A binder for the starch-binding CBM20 domain of Niallia circulans alpha-amylase faces a mixed chemical problem. The site combines aromatic rings and small nonpolar residues with polar side chains and backbone groups, which need new hydrogen-bond partners once water is displaced.

Target sequence: TGEPQADSVTFRVSVPGSTPANAPVYLTGSFNSWNAADPAYLLTRGSDGIYSITLNLPAGSAVTYKLTRGSWATVETASSGADITNRTLTPAGGAQTVTLTVQRWKD

Starting antibody Fv: VH: QVQLVQSGAEVKKPGASVKVSCKASGYTFEDWPMNWVRQAPRQGLEWMGMISLYAPDTRYAQKFKDRVTMTRDTSTSTVYMELSSLRSEDTAVYYCARLFGGLYESNRDYWGQGTLVTVSS VL: DIVMTQTPLSLSVTPGQPASISCRSSESLAFFTGLNRLYWYLHKPGQPPQLLIYLADNLASGVPDRFSGSGSGTDFTLKISRVEAEDVGVYYCMQSTPSTYTFGGGTKVEIK

Structure prediction before any mutation:
Amino acid sequence: TGEPQADSVTFRVSVPGSTPANAPVYLTGSFNSWNAADPAYLLTRGSDGIYSITLNLPAGSAVTYKLTRGSWATVETASSGADITNRTLTPAGGAQTVTLTVQRWKD
Amino acid sequence: QVQLVQSGAEVKKPGASVKVSCKASGYTFEDWPMNWVRQAPRQGLEWMGMISLYAPDTRYAQKFKDRVTMTRDTSTSTVYMELSSLRSEDTAVYYCARLFGGLYESNRDYWGQGTLVTVSS
Amino acid sequence: DIVMTQTPLSLSVTPGQPASISCRSSESLAFFTGLNRLYWYLHKPGQPPQLLIYLADNLASGVPDRFSGSGSGTDFTLKISRVEAEDVGVYYCMQSTPSTYTFGGGTKVEIK
């Protein structure tokens, strides 16, 4: 990658094997009013199957979020299928990468 | 089919309030925020606000923030917009809208049919 | 609230000729994702507004490819490569920042 932008956060997301091959994956959270299918937050799937998106988030501004496949019926869950608490991030400043694994989709 | 069905036309006196309903069907109600947009005669579109349905959160345009309240009833999949202290310039068609659909819905909007609110003395 | 300014206010176009509509925002619309949160709508009397372009330059489903969007930051343009009779109506830009949304004032397009 080139020089990281200040205050950039790159999310790299691994998905379970049950994930359909052409599935959209979205980031949803405090930053978009919890819209589960906001096109601006559609992750890009790389050839390695890892989904990614980069956000320019101000340092110190905590956000909460989850991953979906475009609806709350397709939101991420614990491996057991149970709901998880919202993921939390407080950006530290400078470029950073957040590596995540979706354990299971609700459906 | 996604449908947004609004309550019927209303006639109000200045100073009164109006509450317009918008019943959603054909999709999971909490999946998208609901927006309200109005158009007065011979005027442009005005965004009034939105309500997030997953998390209780409302955002109102500055022009309306002291007079508008948006609420929801999850059990009936219905959103309400209440505008108080009505004036003649509030005469308009009021729309509810689900904006920015997901990839499988080809990124299209869904709009209610509109509700005419007439404010006359 | 972000102010959206459209020009021109109206446009009279010979059928088959191109049309171009400008939208300028008071602040950059390239928010957290770097994508410009700018949308174009066509509003015809008696119908709800129709989405034409999303995120500045993406064609909405079902919209003819004679429509295109361009621009970034604060300056955006909608183009119709060949105006047809069905394109008559009022065109609006809209921004969807994380806080509040705003429509532009509208551009009326008519056939002469």

All structures and effects on binding here are computed and may be mistaken. H: and L: mark the antibody's heavy and light chains, each numbered sequentially, and unprefixed residues belong to the target. Each trial modifies the best design so far and is compared with it.

Trial 1 makes H:p.Pro33Ala/H:p.Ala55Glu/H:p.Tyr104Phe. The proline rests against Ser33 and Asn35, the alanine against Trp34, and the tyrosine against Pro24. Predicted binding is about the same, so the starting design stays. H:Ala33 trades its packing for a backbone hydrogen bond to Asn35, while H:Glu55 bonds to Asn86. Gains and losses may cancel.

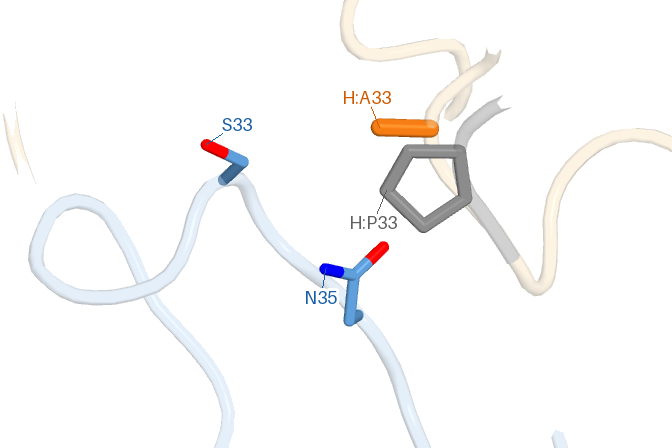
H:p.Pro33Ala beside Ser33 and Asn35, with the old side chain gray, the new one orange and target residues blue. In every panel, a dashed line is a polar contact in that particular model; some don't hold up in repeat predictions, and the text doesn't count them.

Trial 2 tests H:p.Trp32Gln/H:p.Ser52Thr/H:p.Tyr54Phe. The tryptophan covers Asn35 and Ala37, the serine hydrogen-bonds to the Ser33 backbone, and the tyrosine meets Trp34 and Trp72. The variant ties in silico and is set aside. The Ser33 bond and some packing disappear, perhaps offset by new hydrogen bonds from H:Gln32 to Asn35 and H:Asp31 to Ser71.

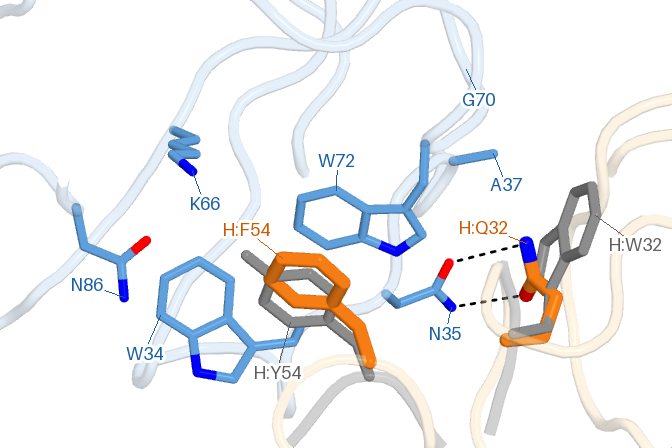
H:p.Trp32Gln/H:p.Tyr54Phe with Trp34, Asn35, Ala37 and Trp72.

Trial 3 introduces H:p.Asp57Glu/L:p.Phe32Thr. The aspartate has no stable contact, whereas the phenylalanine lies against Phe31, Leu57 and Pro58 and pairs backbones with Asn56. The combination is expected to hurt. L:Thr32 moves to Ile53, Thr54 and Leu55, and L:Thr33 leaves Ala40 and Tyr41, suggesting that this version of the loop settles less well.

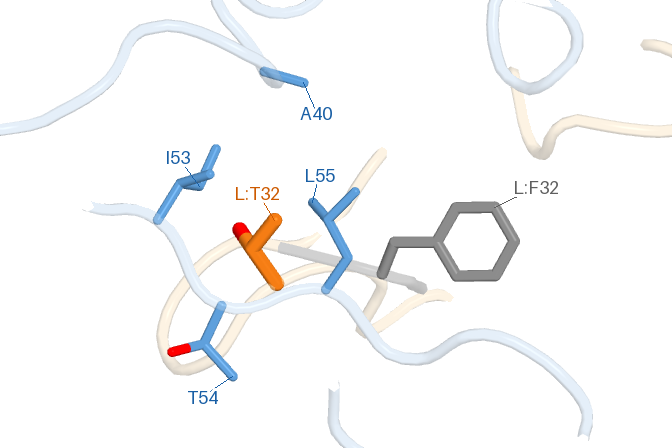
L:p.Phe32Thr near Ile53, Thr54 and Leu55, with the old binder overlaid on the new pose.

Trial 4 makes H:p.Asp31Gln/H:p.Tyr54Ile/H:p.Gly101Leu. H:Asp31 hydrogen-bonds to the backbones of Ala36 and Trp72, the tyrosine contacts Trp34 and Trp72, and the glycine grazes Pro39. Predicted binding is far weaker. No reliable pose emerges, so contacts cannot explain the result or identify a culprit.

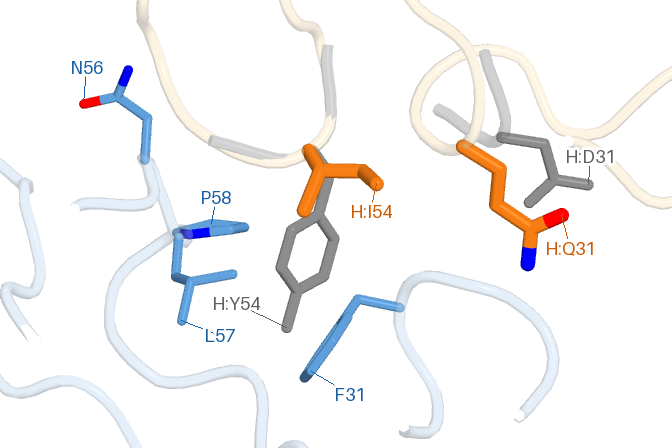
H:p.Asp31Gln/H:p.Tyr54Ile with Phe31, Asn56, Leu57 and Pro58, the old binder overlaid on the new pose.

Trial 5 combines H:p.Gly101Val/H:p.Leu103Phe/L:p.Gly34Asn. H:Gly101 skims Pro39, H:Leu103 skims Pro24 and Tyr26, and L:Gly34 has no regular partner. The prediction hardly moves, and nothing is kept. L:Asn34 reaches Glu3 and H:Gly102 pairs backbones with Ala37, possibly balancing the contact lost between L:Thr33 and Ala40.

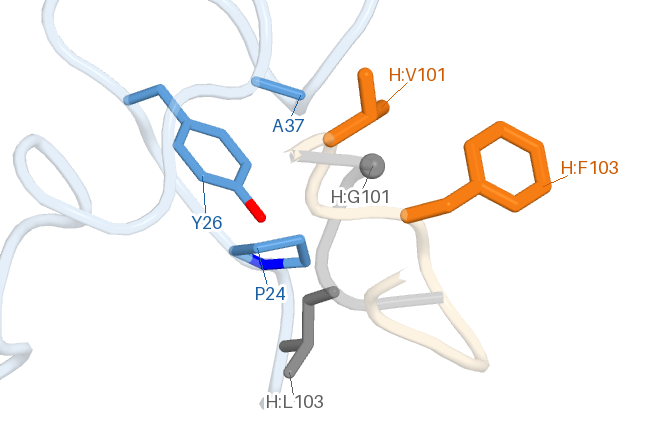
H:p.Gly101Val/H:p.Leu103Phe with Pro24, Tyr26 and Ala37.

Trial 6 tests H:p.Trp32Phe/H:p.Ala55Glu/L:p.Phe31Val. The tryptophan sits on Asn35 and Ala37, the alanine meets Trp34, and the phenylalanine brushes Asn56. This variant outperforms the start in silico, and all three substitutions carry forward. The smaller ring of H:Phe32 keeps both contacts, H:Glu55 adds a hydrogen bond to Asn86, and L:Val31 has no lasting partner. H:Asp31 also engages Ala36 and Ser71 more fully. The added polar contacts plausibly help, although the Asn86 bond also forms in trial 1 without a net gain.

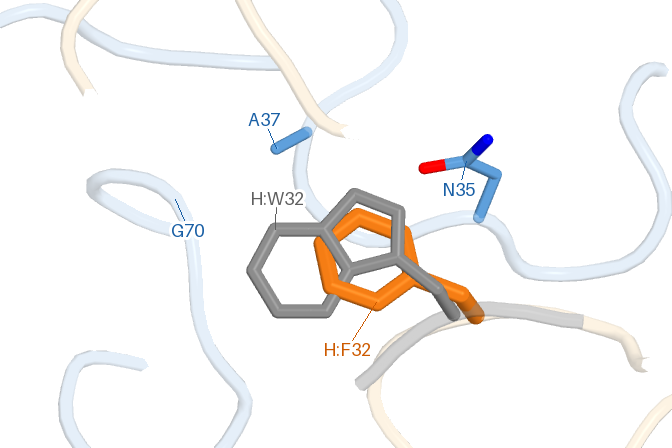
H:p.Trp32Phe beside Asn35, Ala37 and Gly70.

Trial 7 makes H:p.Pro33Ala/H:p.Asp57Glu/H:p.Gly102Ser. The proline contacts Ser33 and Asn35, the aspartate is unengaged, and the glycine grazes Ala37 and Pro39. Modelled binding weakens. H:Ala33 again bonds to Asn35 through its backbone, but neither it nor H:Phe32 now packs there, which may account for the decline.

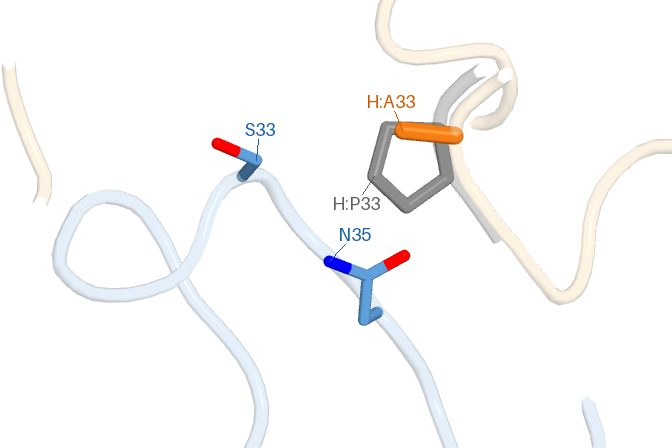
H:p.Pro33Ala with Ser33 and Asn35.

Trial 8 introduces L:p.Leu35Lys/L:p.Pro98Arg, where leucine touches Ala40 and proline just reaches Phe31. The pair underperforms in silico. L:Lys35 bonds to the Pro39 backbone and L:Arg98 forms a salt bridge with Glu3, but L:Glu27 also comes close to Glu3. That repulsion, together with lost heavy-chain contacts, may outweigh the new bonds.

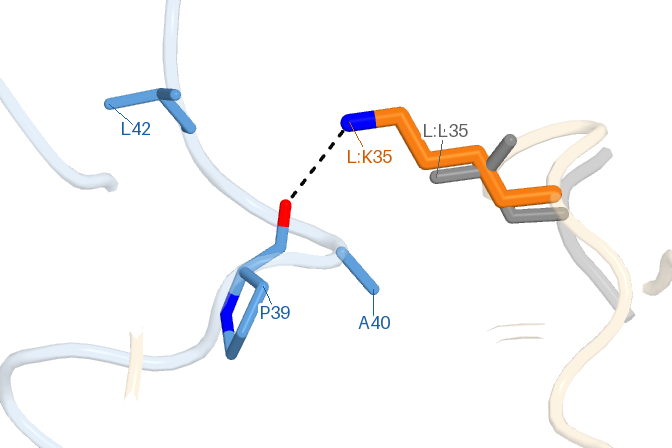
L:p.Leu35Lys beside Pro39, Ala40 and Leu42.

Trial 9 combines H:p.Phe100Tyr/L:p.Ala30Leu/L:p.Leu35Lys. The phenylalanine leans on Pro39 and the leucine on Ala40, while the alanine is unengaged. Predicted binding stays level, and the set is dropped. H:Tyr100 keeps Pro39 and L:Lys35 bonds to its backbone, perhaps compensating for contacts lost by H:Asp31 and H:Phe32.

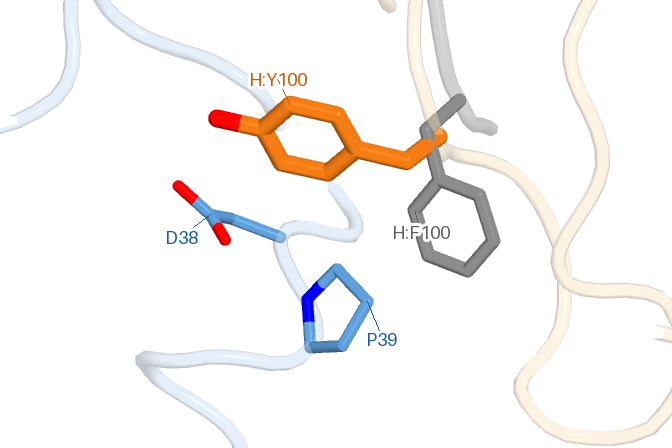
H:p.Phe100Tyr beside Asp38 and Pro39.

Trial 10 tests H:p.Tyr104Phe/L:p.Pro98Arg, replacing a tyrosine against Pro24 and a proline that brushes Phe31. The change is expected to hurt. Neither new residue holds onto the target, and H:Asp31 loses its Ser71 bond, so a thinner interface is the likely reason.

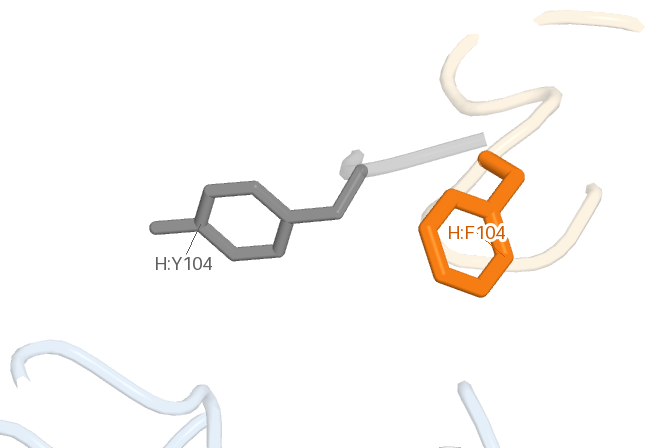
H:p.Tyr104Phe, with the old binder overlaid on the new pose and no target residue near enough to draw.

Trial 11 makes L:p.Phe32Thr/L:p.Thr33Pro/L:p.Leu35Lys. The phenylalanine contacts Phe31, Leu57 and the Asn56 backbone; the threonine touches Ala40, Tyr41 and Leu55; the leucine touches Ala40. Predicted binding is stronger, making this the best design so far. L:Thr32 hydrogen-bonds to the Thr54 backbone, L:Lys35 to the backbones of Pro39 and Leu42, and the backbones of L:Ala30 and L:Val31 take over Asn56. Lysine suits this spot because its carbon chain can cover Ala40 while its amine reaches carbonyls. L:Pro33 has no stable contact but may stiffen the rearranged loop. That could explain why its companions bring no gain in earlier sets, though no trial isolates it.

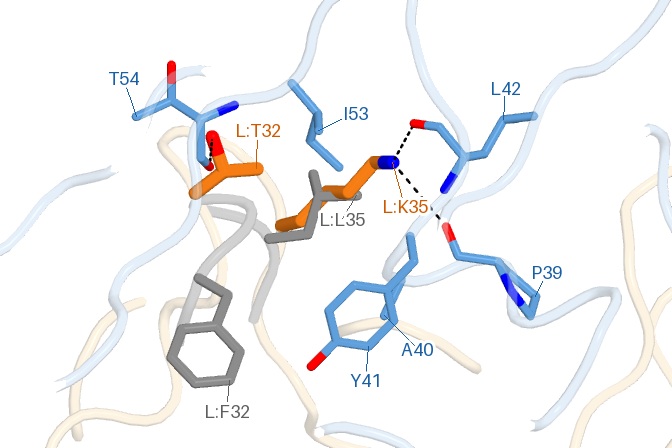
L:p.Phe32Thr/L:p.Leu35Lys with Pro39, Ala40, Leu42 and Thr54, the old binder overlaid on the new pose.

Trial 12 introduces H:p.Ser52Ala/H:p.Gly102Ser/L:p.Ala30Gln. The outgoing residues hydrogen-bond to Ser33, Ala37 and Asn56, respectively. In silico, the variant underperforms. L:Gln30 preserves its backbone bond, but the other two bonds vanish. Alanine lacks the necessary hydroxyl, and serine may disfavor a backbone shape that glycine allows.

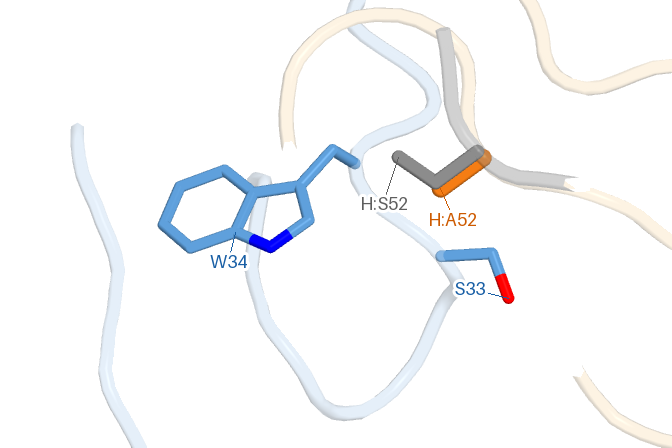
H:p.Ser52Ala beside Ser33 and Trp34.

Trial 13 pairs H:p.Asp57Glu/L:p.Pro98Arg. The aspartate remains unengaged, and the proline now rests on Phe31. Predicted binding is slightly stronger, and both substitutions are kept. H:Glu57 only grazes Trp34 and L:Arg98 has no consistent partner, while H:Leu103 gains Tyr26, H:Ser106 gains Pro39 and L:Thr32 gains Ile53. Both substitutions appear in earlier setbacks, so any benefit is probably indirect and dependent on context.

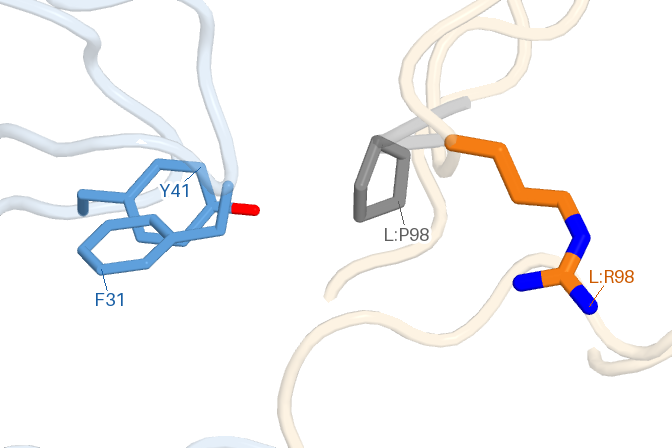
L:p.Pro98Arg with Phe31 and Tyr41.

Trial 14 tests H:p.Pro33Ala/H:p.Phe100Tyr. The proline lies against Ser33 and Asn35, and the phenylalanine skims Asn35 and Pro39. Weaker binding is predicted, although H:Tyr100 hydrogen-bonds to Asp38 and the Ala40 backbone. Packing on Asn35 is lost as in trial 7, and H:Tyr54 leaves Trp34 and Lys66, which may cost more than the new bonds return.

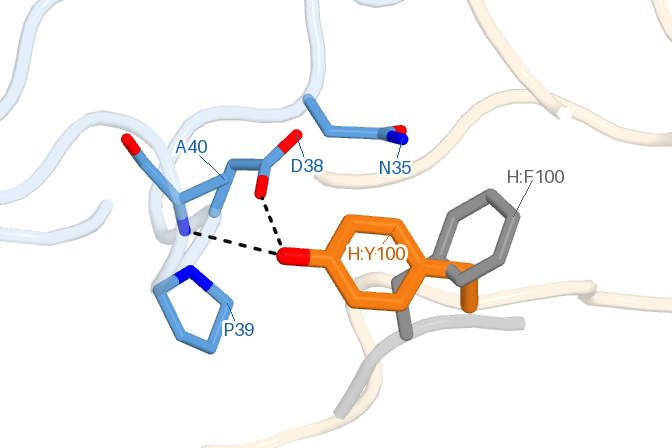
H:p.Phe100Tyr with Asn35, Asp38, Pro39 and Ala40.

Trial 15 makes H:p.Met34Leu/H:p.Ser52Ala/H:p.Phe100Tyr. The methionine has no regular contact, the serine now only brushes Ser33, and the phenylalanine skims Asn35 and Pro39. The set is expected to hurt. H:Ala52 meets Trp34 and H:Tyr100 meets Pro39, but H:Tyr54 and H:Phe32 lose the same partners as in trial 14, suggesting a shared cause.

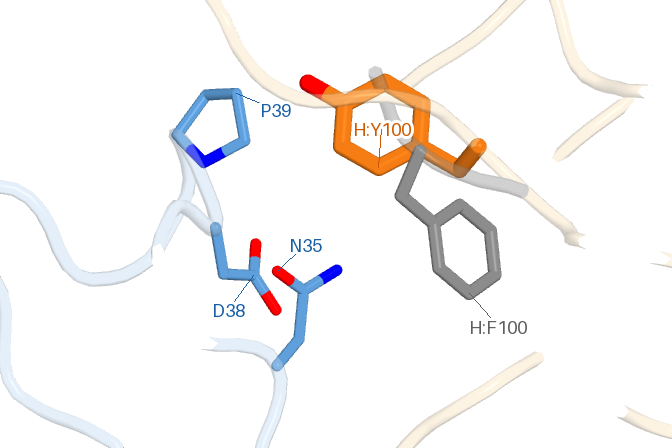
H:p.Phe100Tyr near Asn35, Asp38 and Pro39.

Trial 16 combines H:p.Ser52Ala/H:p.Tyr104Phe/L:p.Arg98Phe. The serine and tyrosine lightly touch Ser33 and Pro24, respectively, and the arginine is unengaged. The design slightly underperforms in silico. L:Phe98 makes only glancing contacts around Phe31, and H:Tyr54 again leaves Trp34 and Lys66. A salt bridge from H:Glu55 to Lys66 replaces the Asn86 bond but apparently does not fully compensate.

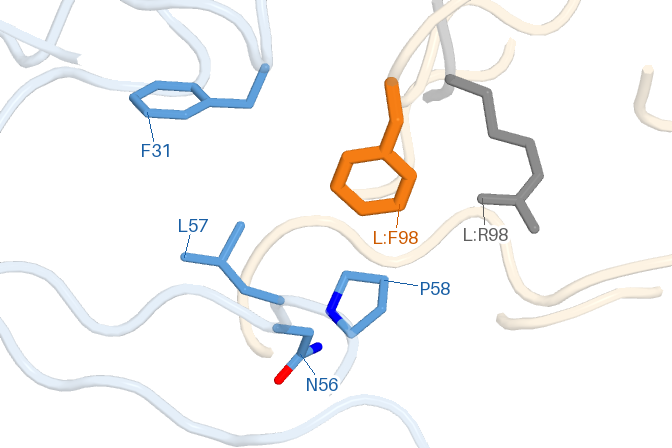
L:p.Arg98Phe with Phe31, Asn56, Leu57 and Pro58.

Trial 17 introduces H:p.Glu55Gln/H:p.Leu99Thr/L:p.Arg37His. The glutamate touches Trp34 and bonds to Asn86, the leucine grazes Asn35, and the arginine forms a salt bridge with Asp38 while covering Ala40 and Tyr41. Predicted binding is essentially unchanged, and the set is not adopted. The Asn86 bond and salt bridge disappear, perhaps balanced by hydrogen bonds from H:Arg59 to Ser33 and from the H:Phe100 backbone to Asn35.

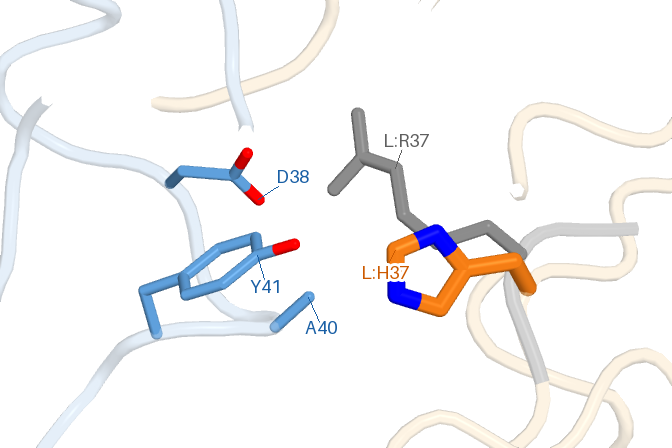
L:p.Arg37His beside Asp38, Ala40 and Tyr41.

The overall best design comes from trial 13 and carries H:p.Trp32Phe/H:p.Ala55Glu/H:p.Asp57Glu and L:p.Phe31Val/L:p.Phe32Thr/L:p.Thr33Pro/L:p.Leu35Lys/L:p.Pro98Arg. It far outperforms the start in silico, with a confidently modelled interface.

Final sequence: VH: QVQLVQSGAEVKKPGASVKVSCKASGYTFEDFPMNWVRQAPRQGLEWMGMISLYEPETRYAQKFKDRVTMTRDTSTSTVYMELSSLRSEDTAVYYCARLFGGLYESNRDYWGQGTLVTVSS VL: DIVMTQTPLSLSVTPGQPASISCRSSESLAVTPGKNRLYWYLHKPGQPPQLLIYLADNLASGVPDRFSGSGSGTDFTLKISRVEAEDVGVYYCMQSTRSTYTFGGGTKVEIK

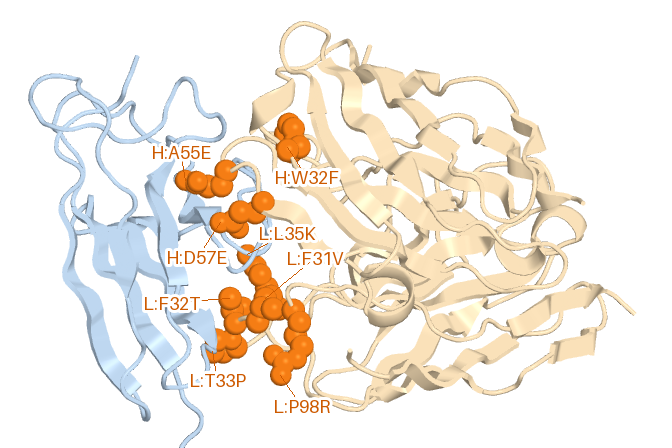
The final complex, with the target pale blue, the binder pale orange and side chains that differ from the start as orange spheres.

The predictions favor a heavy chain that fits closely around Ser33, Trp34, Asn35 and Trp72. H:Asp31 supplies hydrogen bonds to the target backbone, H:Phe32 and H:Pro33 supply compact rings, aromatic H:Tyr54 spans both tryptophans, and H:Glu55 reaches Asn86. On the light chain they favor L:Thr32, L:Pro33 and L:Lys35 together, in a loop that hydrogen-bonds to Asn56 and the Pro39 backbone. L:Arg37 complements Asp38, although that salt bridge and the Asn86 bond both appear replaceable.

The predictions argue most strongly against changing H:Asp31, H:Tyr54 and H:Gly101 together as in trial 4. Every set containing H:p.Ser52Ala underperforms, and those with H:p.Pro33Ala, H:p.Phe100Tyr or H:p.Tyr104Phe at best tie, though none is tested alone. In these models, an extra hydrogen bond or salt bridge seldom pays when the packing around Trp34 and Asn35 is lost.